Client: The target is the phage gp6-like head-tail connector protein: MNEWTRLVRTVAPAAPVVTLVEAKRQLRVTFDDDDAEIEAMVSAATAAIEGPSGIGIALSPQTWRLSLDHFPCEIVVPLGPVTSIASIAYTDANGDPATVASWRADLDAQPLRIWPARDTSWPAIVCEPGAVKVTFVCGYPTLPVDLKWAVLLLVSHFYENREAVTTDVSAAELPMGVSSILERYRVGRVA

The starting nanobody, numbered sequentially, is: EVQLLESGGGEVQPGGSLRLSCAASGFTISSYTMHWYRQAPGKQREWVSTILTNGNTIYAESVKGRFTISRDNAKNTLYLQMSSLRAEDTAVYYCARNDDESLQPGVWGQGTLVTVKP

Consultant: Each effect is computed from a predicted structure of the interface, so neither structures nor outcomes are measured.

Client: What happens in the first round, with T53->I in the binder's CDR2 and Q104->W in CDR3?

Consultant: The pair makes a poorer predicted binder, so the starting design remains the parent, the one that further edits build on. Binder T53 has no consistent contact, while Q104 rests against target W103 and hydrogen-bonds to its backbone. The variant cannot be placed reliably. Tryptophan may be too bulky for glutamine's spot, but the two edits cannot be judged separately.

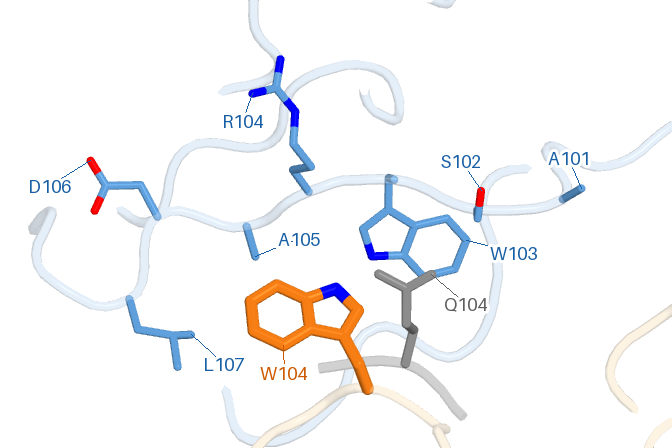
Q104->W laid onto the parent's pose beside target residues A101 to L107, with the old side chain gray, the new one orange and the target blue. Here and below, any dashes link polar atoms that lie close in one sampled model; the description keeps to bonds found in a majority of the models.

Client: What about S102->T in the binder's CDR3?

Consultant: The prediction is essentially unchanged, and the parent stays. Serine only grazes target W103, A105 and L107, and threonine grazes the first two. Binder I58 picks up a contact with target V11, but the added methyl group seems to find little to do.

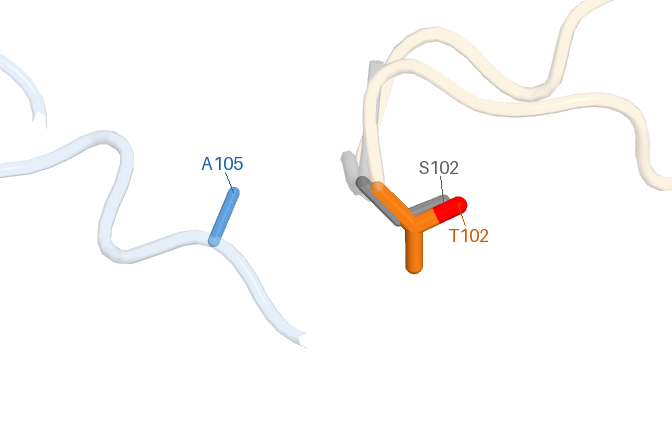
S102->T on the binder, beside target A105.

Client: How does I58->M in CDR2 fare?

Consultant: It comes out behind in the prediction and is dropped. Binder I58 sits against target T63 and V137, whereas the methionine variant has no dependable pose. A branched, fairly rigid side chain may fit that small patch better than a long, flexible one.

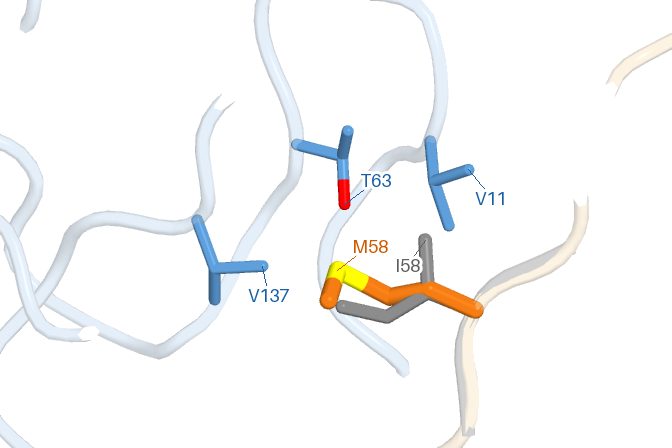
I58->M laid onto the parent's pose, with target V11, T63 and V137.

Client: The next round combines H35->Y in CDR1 with N98->E in CDR3. What follows?

Consultant: A predicted gain, and this design becomes the parent. Before, binder H35 only brushes target S84, and N98 brushes T83 and S84. Now Y35 lies against target A86, E98 packs and hydrogen-bonds with target S84, and both hydrogen-bond to the backbone of target I85. The longer side chains plausibly reach polar groups on this strand that the shorter ones miss, though neither edit can take the credit alone.

The pose also shifts. Binder T33 gains a hydrogen bond to target S84, while binder Y37 and L103 lose theirs to the target backbone at A86 and I85.

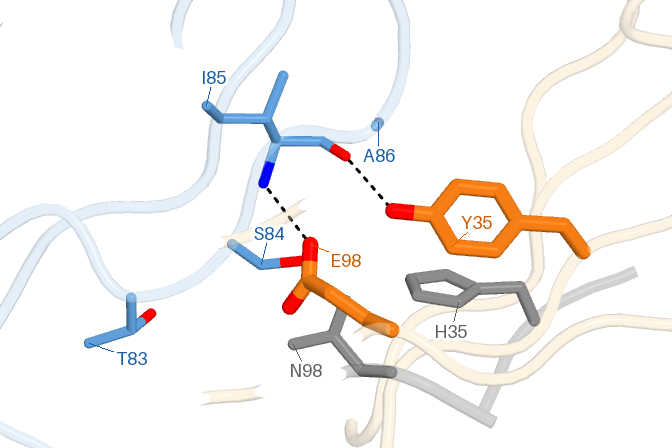
N98->E and H35->Y, with target T83, S84, I85 and A86.

Client: And E101->M in CDR3, on that parent?

Consultant: The modelled interaction gets much weaker, so glutamate is kept. Binder E101 only skims target L107, yet with methionine the complex has no trustworthy arrangement. So faint a contact does not explain so large a loss.

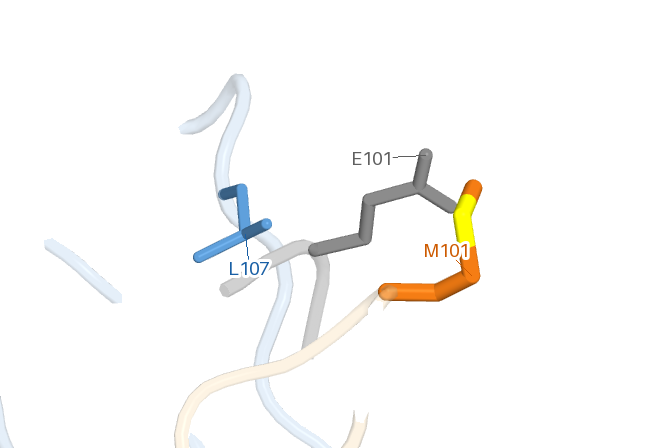
E101->M, shown with target L107.

Client: What does Q104->S in CDR3 do?

Consultant: It comes out ahead in the prediction and is carried forward. Like glutamine, serine lies against target W103 and hydrogen-bonds to its backbone. Binder Y37 gains a hydrogen bond to the backbone of target V100, and binder W108 meets target A101, although binder E98 loses its hold on target S84 and I85. Making the same bond with a shorter side chain may let the neighbouring framework settle closer.

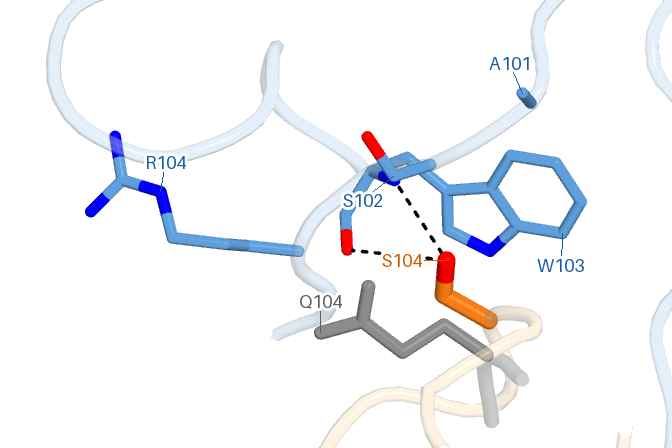
Q104->S, with target A101, S102, W103 and R104.

Client: Suppose Y35->H restores the CDR1 histidine while S104->A changes CDR3.

Consultant: The prediction stays about level, and the parent is retained. Binder H35 keeps the contact with target A86 but lacks tyrosine's bond to the I85 backbone. Binder A104 touches target S102 and W103 but has no hydroxyl to bond with the backbone. Elsewhere, binder K43 gains a salt bridge with target D96. The result could reflect two neutral edits or two that cancel.

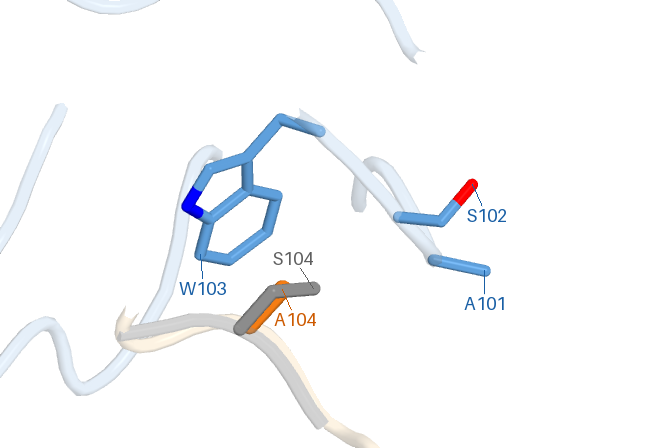
S104->A, with target A101, S102 and W103.

Client: And Y35->H by itself?

Consultant: This is a better predicted binder and the new parent. Histidine again stays against target A86 and gives up the bond to I85, and binder Y37 and T50 also lose bonds to the target backbone. In exchange, the framework engages: binder K43 forms the salt bridge with target D96, Q44 meets target A98, and R45 pairs backbone to backbone with target T99. The smaller ring may permit that seating.

This design differs from the previous round's only in having serine at binder position 104, so the predictions favor serine over alanine there, probably for its hydrogen bond.

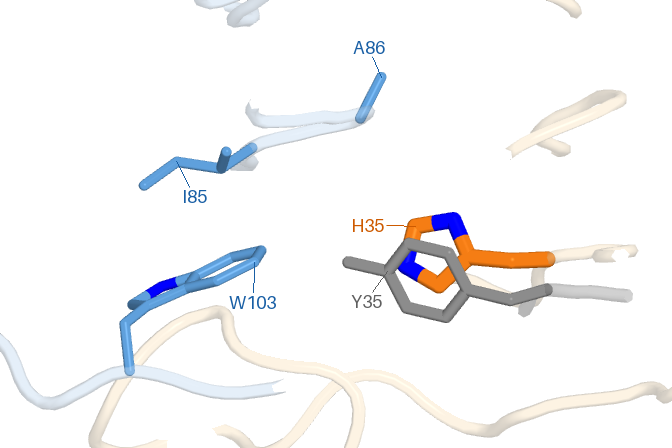
Y35->H, with target I85, A86 and W103.

Client: What comes of E101->S in CDR3?

Consultant: There is no appreciable predicted change, and the edit is not kept. Either side chain only brushes target A105 and L107. Since serine is tolerated, the earlier loss with methionine is unlikely to come simply from removing the negative charge.

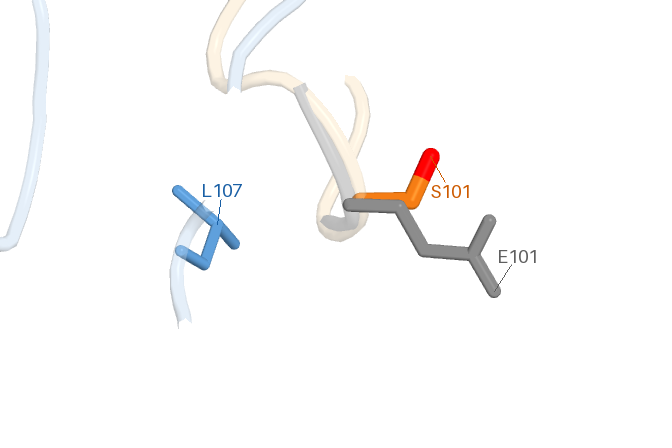
E101->S, shown with target L107.

Client: D100->R reverses a charge in CDR3. How does that compare?

Consultant: It roughly ties with the parent in the prediction, so aspartate stays. Both residues make only glancing contact with target L107, which suggests that the charge here has no close partner on the target.

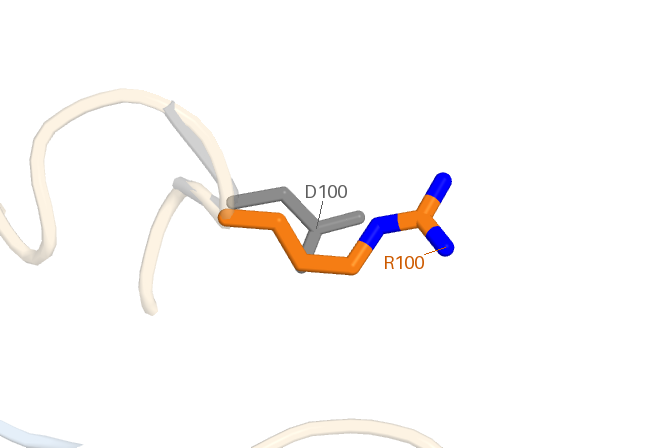
D100->R, with no target residue near enough to be drawn.

Client: How about L103->N in the same loop?

Consultant: That brings a large predicted loss and is discarded. Binder L103 nestles among target T83, S84, I85 and L107. Asparagine keeps only L107 of these, while making hydrogen bonds with target W103 and A105. Binder W47 and E98 also lose their bonds to the target backbone at A86 and I85. New polar contacts apparently cannot replace leucine's nonpolar fit against the strand.

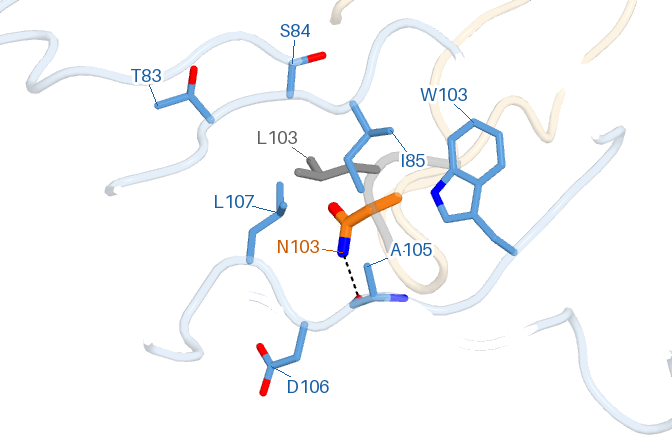
L103->N, with target T83, S84, I85, W103, A105, D106 and L107.

Client: And L103->G?

Consultant: This is a far poorer predicted binder, so leucine remains. With no side chain, glycine hardly reaches target I85, W103 and L107, and the same bonds from binder W47 and E98 disappear. Together, the two rounds suggest that leucine's hydrophobic bulk both fills this site and steadies the contacts around it.

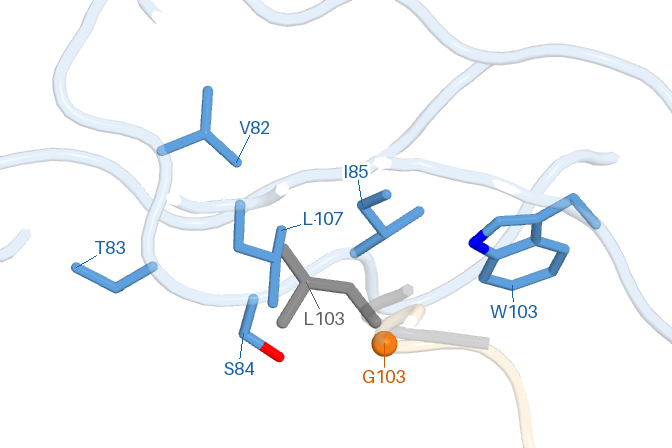
L103->G, with target V82, T83, S84, I85, W103 and L107.

Client: What if D100->F and P105->V enter CDR3 together?

Consultant: The pair falls far behind in the prediction and is set aside. In the parent, binder D100 is marginal to target L107, while P105 leans on target W103. The variant has no reliable placement. Losing proline's rigidity could unsettle the loop, but phenylalanine could also be responsible, since tolerance of arginine says little about an aromatic ring.

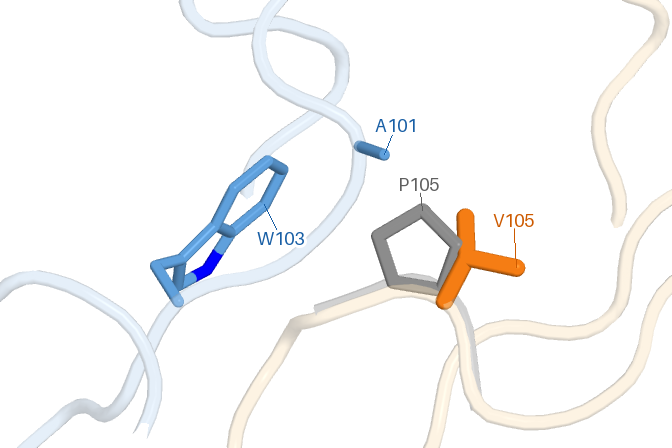
P105->V, with target A101 and W103.

Client: Where does S104->G in CDR3 leave the design?

Consultant: With a much weaker modelled interaction, so serine is kept. Glycine loses both the packing and the hydrogen bond with target W103, and the pose moves. Binder Y37 and L103 regain their original bonds to the target backbone, but binder H35 leaves target A86, W47 loses its bond there, and R45 loses its backbone pairing with target T99. Smallness alone seems insufficient, and glycine's flexibility may add to the cost.

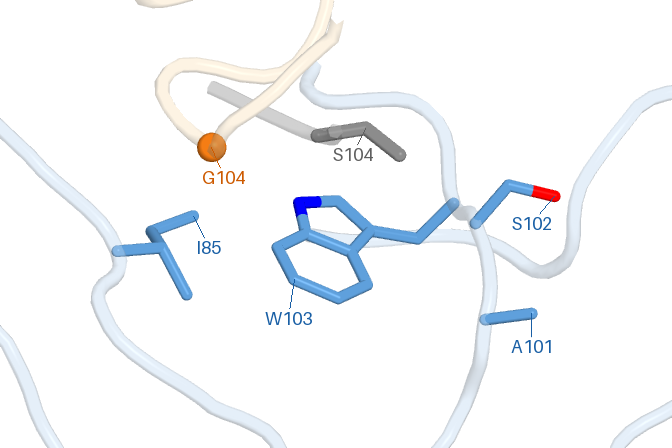
S104->G, with target I85, A101, S102 and W103.

Client: What is the effect of E98->R in CDR3?

Consultant: The predicted loss is large, and the parent stands. In this parent, binder E98 again packs and hydrogen-bonds with target S84 and bonds to the I85 backbone. Arginine lies along target T83 and S84 and bonds to the T83 backbone instead. Glutamate accepts hydrogen bonds whereas arginine donates them, so arginine probably cannot serve the same partners.

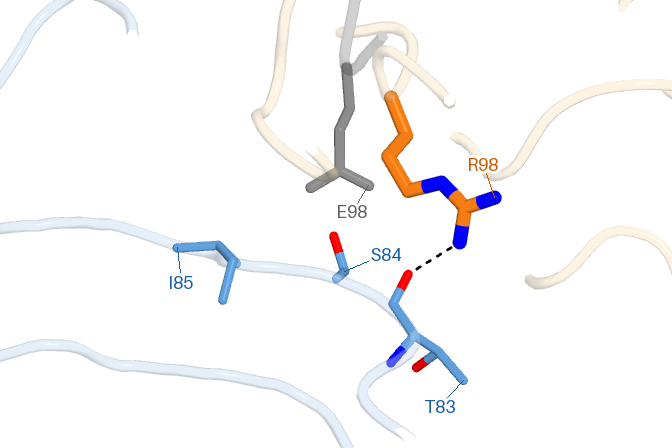
E98->R, with target T83, S84 and I85.

Client: And E98->K?

Consultant: Lysine also comes out far behind in the prediction and is dropped. It trades glutamate's contacts for a bond to the target T83 backbone, while binder H35 loses target A86 and binder L103 loses target S84. Both long, positive side chains fare badly, which points to a need for an acceptor as well as reach.

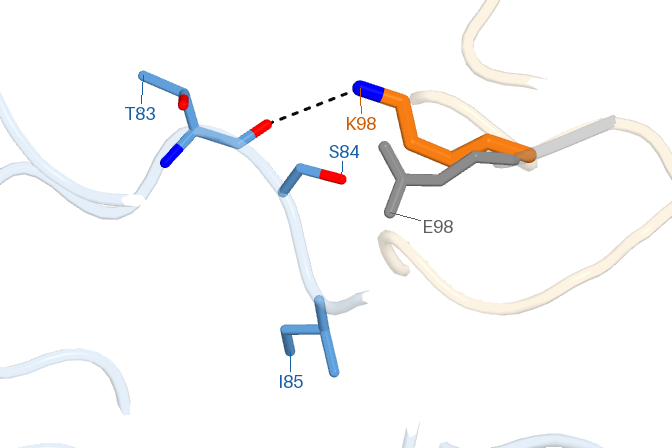
E98->K, with target T83, S84 and I85.

Client: How does T50->M in CDR2 turn out?

Consultant: The modelled interaction gets weaker, so threonine stays. Binder T50 scarcely meets target A86. Methionine does pack against it, and binder L103 adds target V82, but binder E98 loses its bond to the target I85 backbone. The extra bulk may buy contact at the expense of a more useful hydrogen bond.

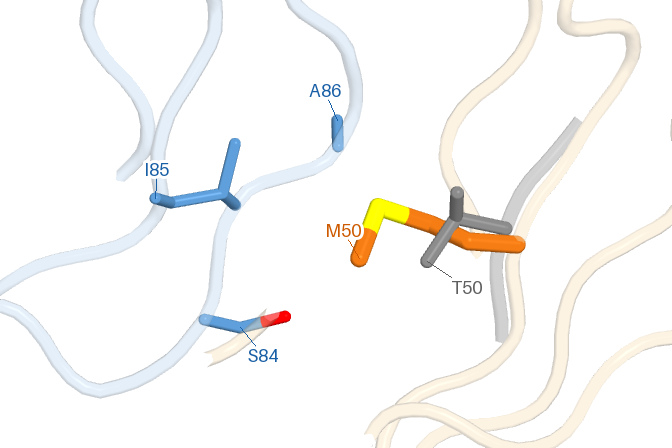
T50->M, with target S84, I85 and A86.

Client: Which design is best overall?

Consultant: The parent established by Y35->H alone: EVQLLESGGGEVQPGGSLRLSCAASGFTISSYTMHWYRQAPGKQREWVSTILTNGNTIYAESVKGRFTISRDNAKNTLYLQMSSLRAEDTAVYYCAREDDESLSPGVWGQGTLVTVKP

It carries N98->E and Q104->S, with position 35 back to histidine. It is a far better predicted binder than the starting design, and its interface is modelled with confidence.

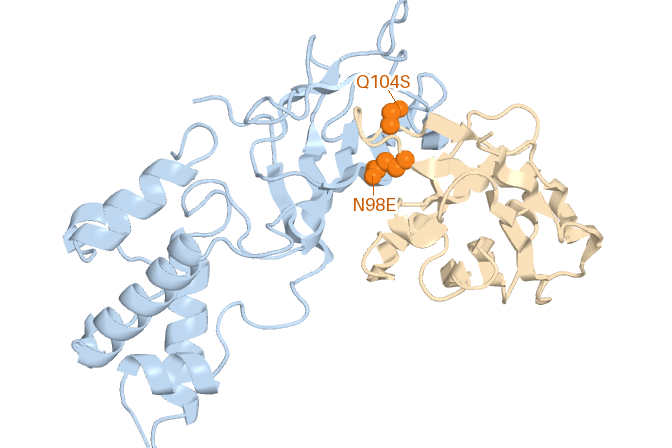
The whole final complex, with the target pale blue, the binder pale orange and the changed side chains, E98 and S104, as orange spheres.

Client: So what does this target want from a binder?

Consultant: The predictions favor a CDR3 that grips both the target's T83 to A86 strand and its W103 loop. That means an acceptor such as glutamate at binder position 98 for target S84 and I85, a hydrophobic leucine at 103 between the strand and target L107, and a small hydrogen-bonding serine at 104, with P105 beside it against target W103.

Around that core, they favor histidine over tyrosine at binder position 35 once S104 is present, and isoleucine over methionine at 58 against target T63. Binder L52 covers target V137. The framework takes part too, though no edit tests it: binder K43 pairs with target D96, R45 and W47 bond to target T99, and W108 rests on target A101.

The predictions argue against positive residues at binder position 98, asparagine or glycine at 103, glycine at 104, and methionine at 50 or 101. Arginine at 100 and serine at 101 are tolerated without benefit. An added contact is not enough in itself, and the predictions favor keeping the fit along the strand and loop intact.